User: The target is a putative restriction endonuclease domain-containing protein from Cyanobacteriota: MNTSVIVDPSAKISSWRHATWNEYLERVENLSENERVFFNLDTIWIDMGNEGINHSRFNELFSLLLFVWFSRQSDVKFDLLGGCVIEKPQTQSAAPDKVLYVGGNSPKWKSGEPRRVNLDLWRVPDLVAEIADTTLAIDLDEKKQLYLALGIPEYWVIDVKGKQVLAFRLVDRKYEQCPESLVLTGLPIELLEQTLERMDNENGNAALWFAAQIQNLPIETK

The starting design is a 65-residue minibinder: MIRMSEFSEADRELLFDWFRASRAARKRGERVSPDHPVVQELHRRLPQYSDEWFDALEERWFGPR

Here is the predicted structure of the unmutated complex.
Amino acid sequence: MNTSVIVDPSAKISSWRHATWNEYLERVENLSENERVFFNLDTIWIDMGNEGINHSRFNELFSLLLFVWFSRQSDVKFDLLGGCVIEKPQTQSAAPDKVLYVGGNSPKWKSGEPRRVNLDLWRVPDLVAEIADTTLAIDLDEKKQLYLALGIPEYWVIDVKGKQVLAFRLVDRKYEQCPESLVLTGLPIELLEQTLERMDNENGNAALWFAAQIQNLPIETK
Amino acid sequence: MIRMSEFSEADRELLFDWFRASRAARKRGERVSPDHPVVQELHRRLPQYSDEWFDALEERWFGPR
């Protein structure tokens, strides 16, 4: 066999490996522009940032859908921080595709602080989501356990190939799949899946369809 | 327990195809046929795991209904 092997860039040859918090800190301070780091207690995973057109298209779709949903509710504050590092010092770190805060008290940044959200100082996001084009296994296993440990109340995994949304809510220290969003109160998860079915290599018309569908849903009153 | 990330990419995709087929069948009030090509290929490639093990894995990742 050839002693020099060229790794296929399209192949995923990665796993979580053992690391300390201090090793995580050194890595996160020296990430390449597209890299993301995930850490849970004594394991680290480095996403090399090779996200493709499918991931990008569905990721942007969900930014549009979240905006459209909250546009009906002018008195509800929300803040969306996709790709932002959220960090529980000493124990966990993640950079979810979507990080959503609803109802105010979003993290603030001050000059001189790291640009990572410190969860000892700020509340956990109300919802995080992962767009699973090539990462479904990690999103449903190691990342789900990480978000459970952080106490994230709602977690979505968007299965791009399967055109489904696996939505989990935190109940009694466990994630249960839920048919309706807790955070986007009144939103049937099936409606999100129907929106995915309307993607025809274009997310704009799918988002407009979703906007029309939600006009008939009740608006949660104060 | 074995992390899903420790499976080869091909084996992970096969597991997900089975889980997707299983979920779709449940929505129709059915179960996936033992003769379904995905089920047969899964048993061929991963013969060391029982059906109960695969069901437990599906429930952990996709959640109970």

Where do they meet?

Reply: The binder's N-terminal loop and first and third helices cover a helical stretch of the target, L136 to K144, and neighboring strand and loop residues, including D159, K161, L166 and Q177. The site mixes hydrophobic and charged side chains. All structures and outcomes here are computed predictions, untested by experiment.

User: With the starting design as the reference, what does F62->M do?

Reply: Binder F62, in helix 3, rests on target L166 and makes a backbone hydrogen bond to Q177. The mutation is predicted to be tolerated, without improving on the reference. M62 only grazes Q177, while binder F19 settles against L166, possibly compensating.

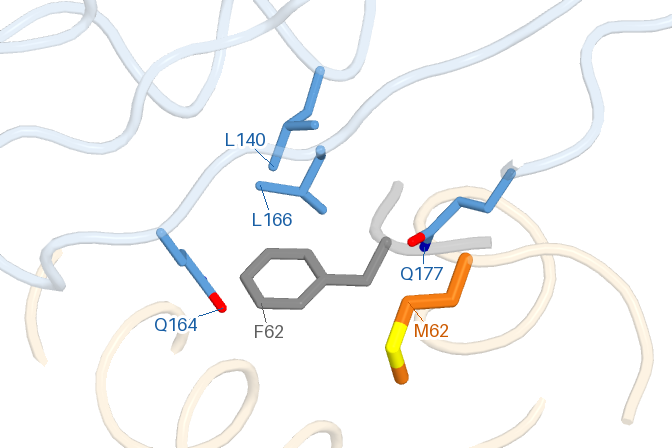
F62->M is shown near target L140, L166 and Q177, with the old side chain gray, the new one orange and target residues blue. Dashes in these pictures mark polar contacts in a single prediction; only those that persist from model to model count as bonds in the text.

User: What about R20->G?

Reply: Binder R20, in helix 1, forms a salt bridge with target D159 and lies against G162 and the similarly charged K161. Predicted affinity is far lower, and the candidate has no reliable pose. Glycine cannot reach D159 and may also loosen the helix.

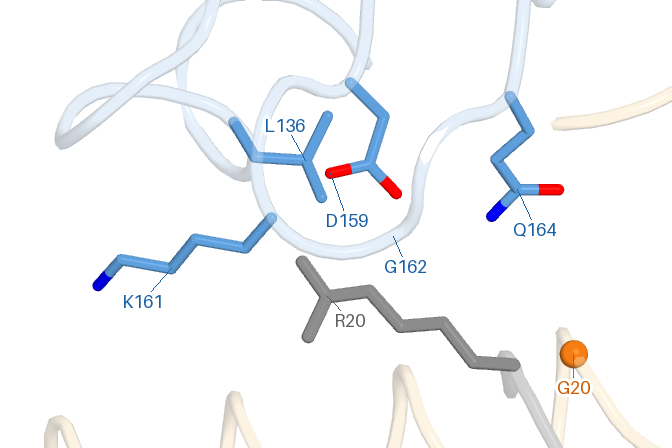
R20->G is shown with target D159, K161 and G162.

User: And E13->P?

Reply: Binder E13, in helix 1, makes a salt bridge to target K161. This mutation is computed to be unfavorable. The binder's placement becomes uncertain, perhaps because proline lacks the backbone hydrogen bond donor that helices use.

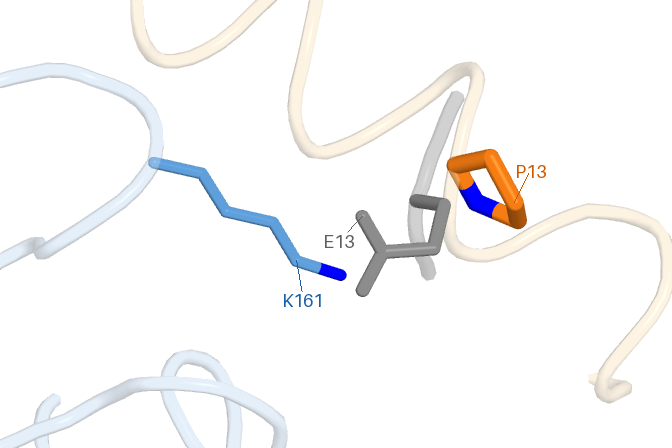
E13->P appears beside target K161.

User: How does E13->Q compare?

Reply: It removes the charge that pairs with target K161. Predicted affinity is about unchanged, and the reference stays. Q13 makes no lasting target contact, suggesting that the salt bridge is dispensable and proline's cost comes from the backbone.

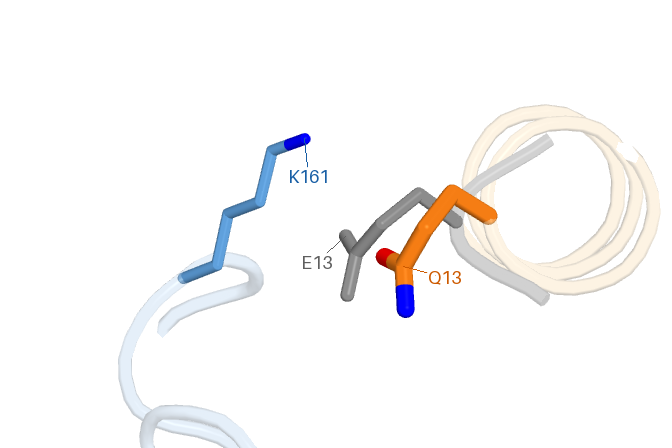
E13->Q is drawn with target K161.

User: What happens with R20->I?

Reply: A branched hydrocarbon replaces the arginine paired with target D159. The modelled interaction gets much weaker, with no dependable pose. Like glycine, isoleucine offers the aspartate no polar partner, a plausible reason for both results.

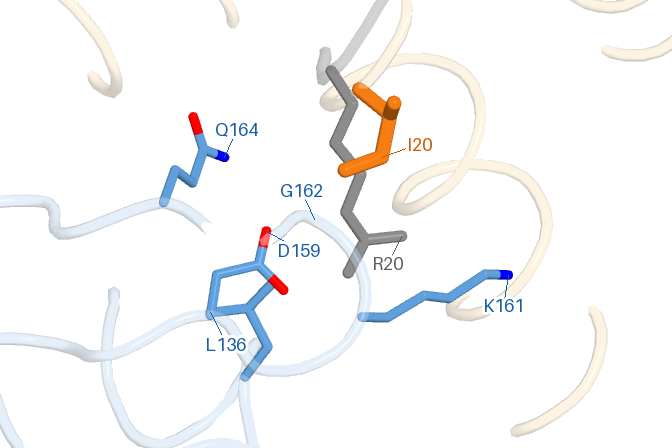
R20->I is laid onto the earlier design's pose, near target D159, K161 and G162.

User: And S5->W, in the binder's loop?

Reply: S5 hydrogen-bonds to target E142. The swap is computed to be neutral, so it is not kept. W5 retains that bond and leans on target I138 and E142, but the added packing brings no evident benefit.

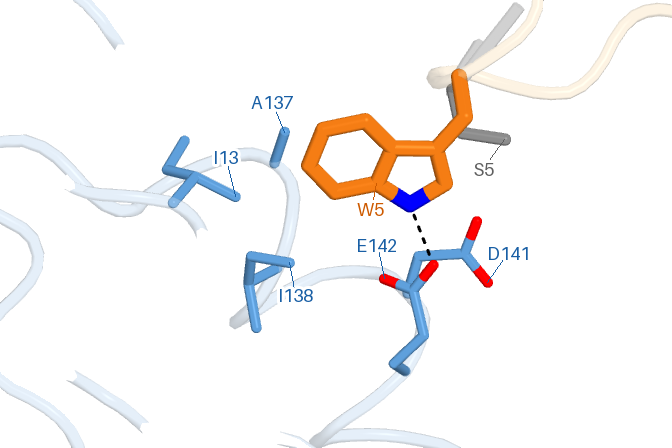
S5->W is shown near target I138 and E142, with the old binder laid onto the new pose.

User: What does F19->Y do?

Reply: In the reference, binder F19 sits in helix 1 without a consistent target contact. The added hydroxyl is predicted to be damaging, and the pose becomes uncertain. The contacts do not explain why.

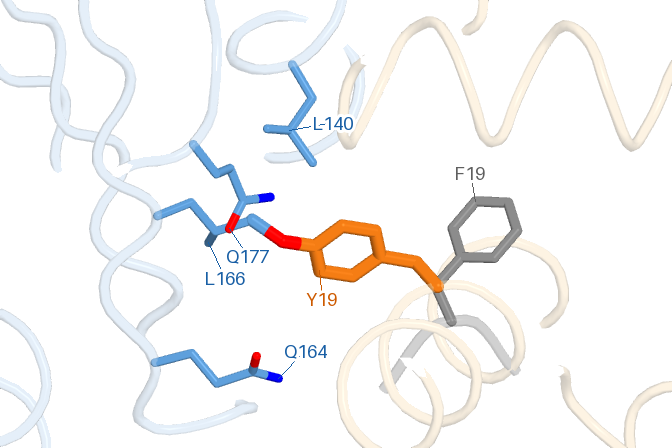
F19->Y appears with target L140, Q164, L166 and Q177.

User: What about W61->L?

Reply: Binder W61, in helix 3, lies against target L140 and D141, with a backbone hydrogen bond to K144. Predicted affinity is higher, and this candidate becomes the reference. L61 keeps the packing, while binder M4 gains contact with D141, S5 a backbone hydrogen bond to E142, and F16 contact with L140. The smaller side chain may let the binder seat better, although the E13 salt bridge and some R20 packing disappear.

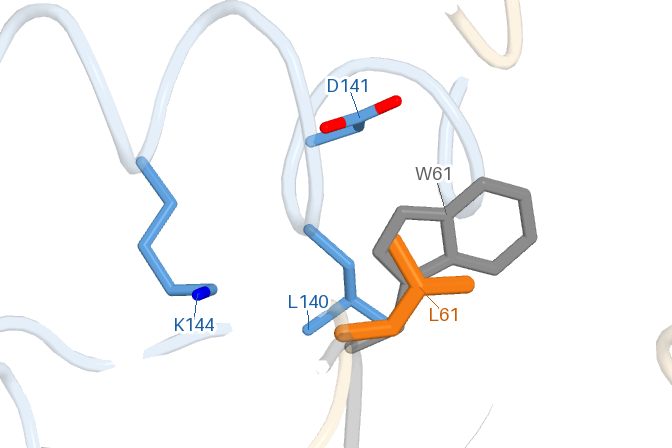
W61->L is shown with target L140, D141 and K144.

User: From there, what does L61->M do?

Reply: Binder L61 touches target L140 and D141. With methionine, the modelled interaction gets weaker. M61 keeps both contacts and regains the backbone bond to K144, but the S5 backbone bond and the F16 contact with L140 are lost. Leucine's compact, branched shape may fit better than either alternative.

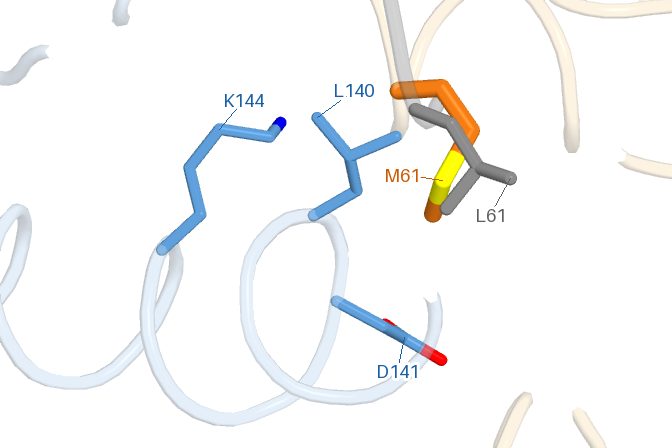
L61->M is drawn beside target L140, D141 and K144.

User: And F62->P?

Reply: Binder F62 now contacts target L140 as well as L166, and keeps its backbone bond to Q177. Proline is computed to be strongly unfavorable, leaving no trustworthy pose. Since methionine is tolerated in the starting design, distortion of helix 3 is a likelier cause than loss of the aromatic ring.

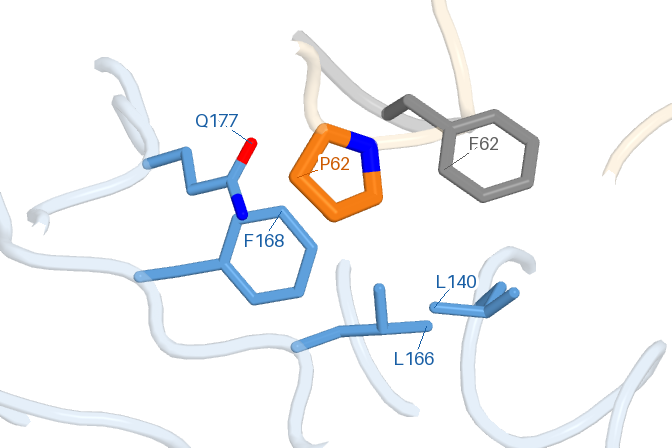
F62->P appears among target L140, L166, F168 and Q177.

User: How does E9->Q fare?

Reply: Binder E9, in helix 1, has no regular partner on the target. Predicted affinity is essentially the same, and the reference stands. Q9 merely brushes target T134, so this charge seems to matter little.

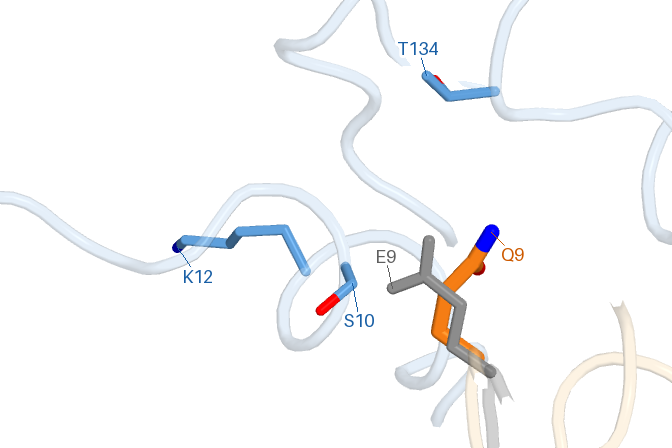
E9->Q is shown near target S10, K12 and T134.

User: What about M4->R?

Reply: Binder M4, in the loop, nestles against target A137 and D141 and makes a backbone hydrogen bond to D141. This candidate is expected to be a much weaker binder. No convincing pose emerges, perhaps because a charged group suits methionine's packing site poorly.

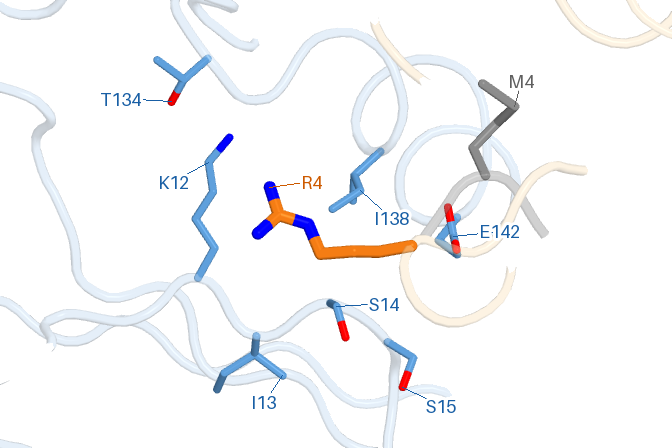
M4->R is laid onto the earlier design's pose, near target K12, T134, I138 and E142.

User: And S5->N?

Reply: Binder S5 now touches target I138 and bonds to E142 through both backbone and side chain. Predicted affinity is lower. N5 only skims target S14 and E142, and binder R12 loses contact with target A137. Size alone is an unlikely cause, given tryptophan's earlier result; keeping a bond to E142 may matter more.

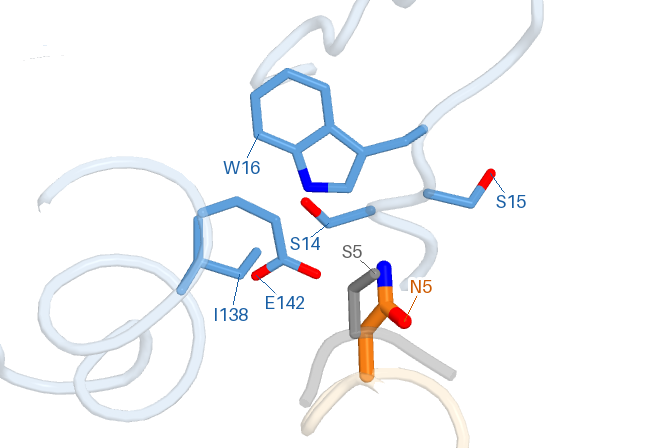
S5->N is drawn with target S14, W16, I138 and E142.

User: What does M4->F do?

Reply: It puts a ring where methionine meets target A137 and D141. The change is computed to be unfavorable. F4 preserves those contacts, but binder S5 loses its backbone bond to E142, R12 its contact with A137, and F16 its contact with L140. The rigid ring may displace its neighbors.

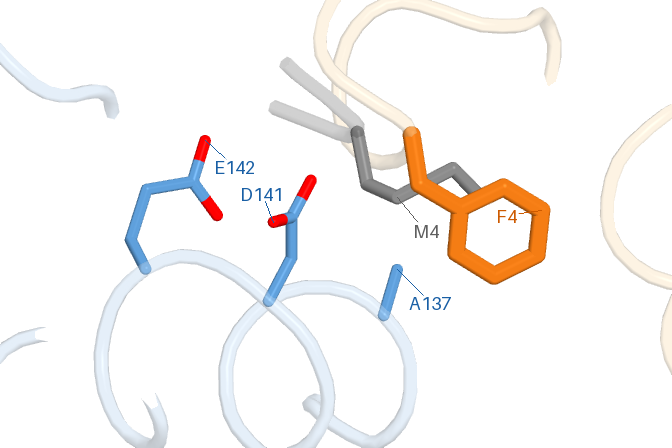
M4->F appears with target A137, D141 and E142.

User: What about R20->Y?

Reply: In the reference, binder R20 forms its salt bridge with target D159. The modelled interaction gets stronger, making W61->L + R20->Y the reference. Y20 hydrogen-bonds to target D159 and Q164. Taken with glycine and isoleucine, this suggests the position needs reach and a hydrogen bond donor, with charge optional. Tyrosine also avoids placing a positive charge near target K161.

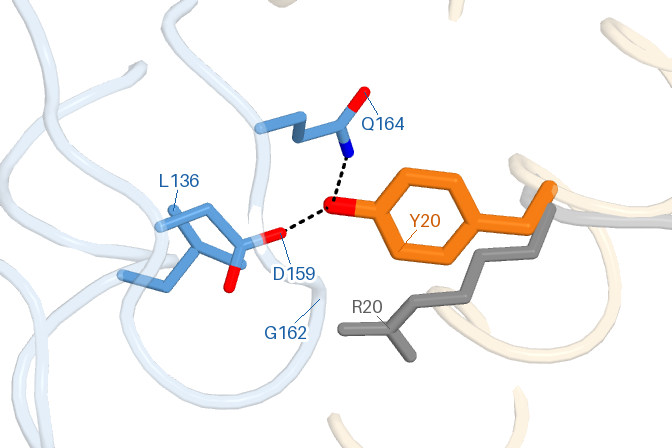
R20->Y is shown among target L136, D159, G162 and Q164.

User: And R23->Y?

Reply: Binder R23, in helix 1, now has only glancing contact with target L166 and Q177. The candidate is expected to be a weaker binder. Y23 scarcely reaches target Q164 and Q177, and binder Y20 actually gains packing, so the contacts leave this result unexplained.

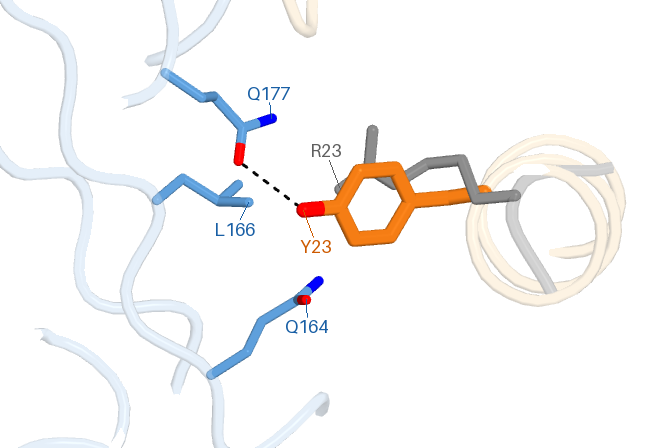
R23->Y is drawn beside target Q164, L166 and Q177.

User: What happens with F16->V?

Reply: Binder F16, in helix 1, lies across target L136, A137 and L140. Valine is predicted to be advantageous and joins the reference. V16 itself hardly touches L136 and A137, but binder R3 and D17 gain salt bridges to target D141 and K161, respectively, and binder R12 meets target I138. Removing bulk may let the surrounding residues settle closer.

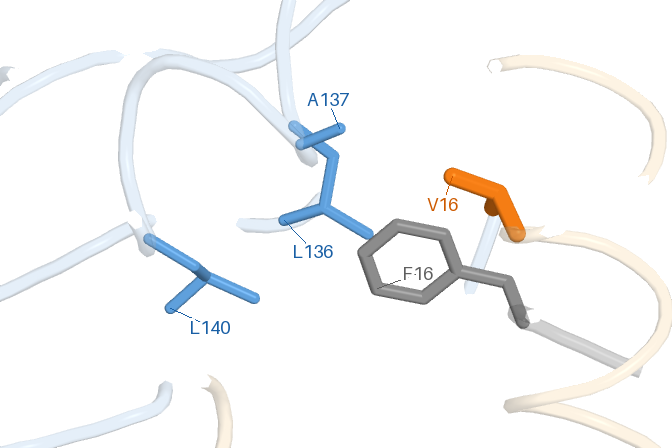
F16->V appears with target L136, A137 and L140.

User: Which candidate is best overall?

Reply: The one with F16->V + R20->Y + W61->L, whose predicted affinity is far higher than the starting design's and whose interface is modelled with confidence.

Its sequence is: MIRMSEFSEADRELLVDWFYASRAARKRGERVSPDHPVVQELHRRLPQYSDEWFDALEERLFGPR

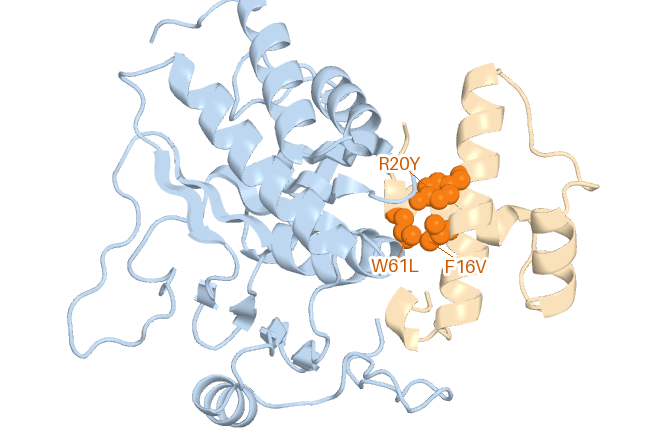
The whole final complex shows the target in pale blue and the binder in pale orange, with side chains that differ from the start as orange spheres.

User: So what does this target want from a binder?

Reply: In helix 1, the predictions favor a long hydrogen bond donor at binder position 20, with tyrosine the best tried. In the final design it bonds to target D159 and the G162 backbone, and rests against L136 and K161. A small valine is preferred at position 16, flanked by contacts from binder R12 and D17.

In helix 3, they favor leucine at 61 against target L140 and D141, and a hydrophobic residue at 62 near L166, while binder R60 pairs with D141. In the loop, they favor flexible methionine at 4 and a residue at 5 that keeps a hydrogen bond to target E142.

They disfavor proline at binder positions 13 and 62, glycine or isoleucine at 20, arginine or phenylalanine at 4, asparagine at 5, and tyrosine at 19 or 23. At 16 and 61, smaller branched side chains give higher predicted affinity than large aromatics, apparently by letting the rest of the interface fit.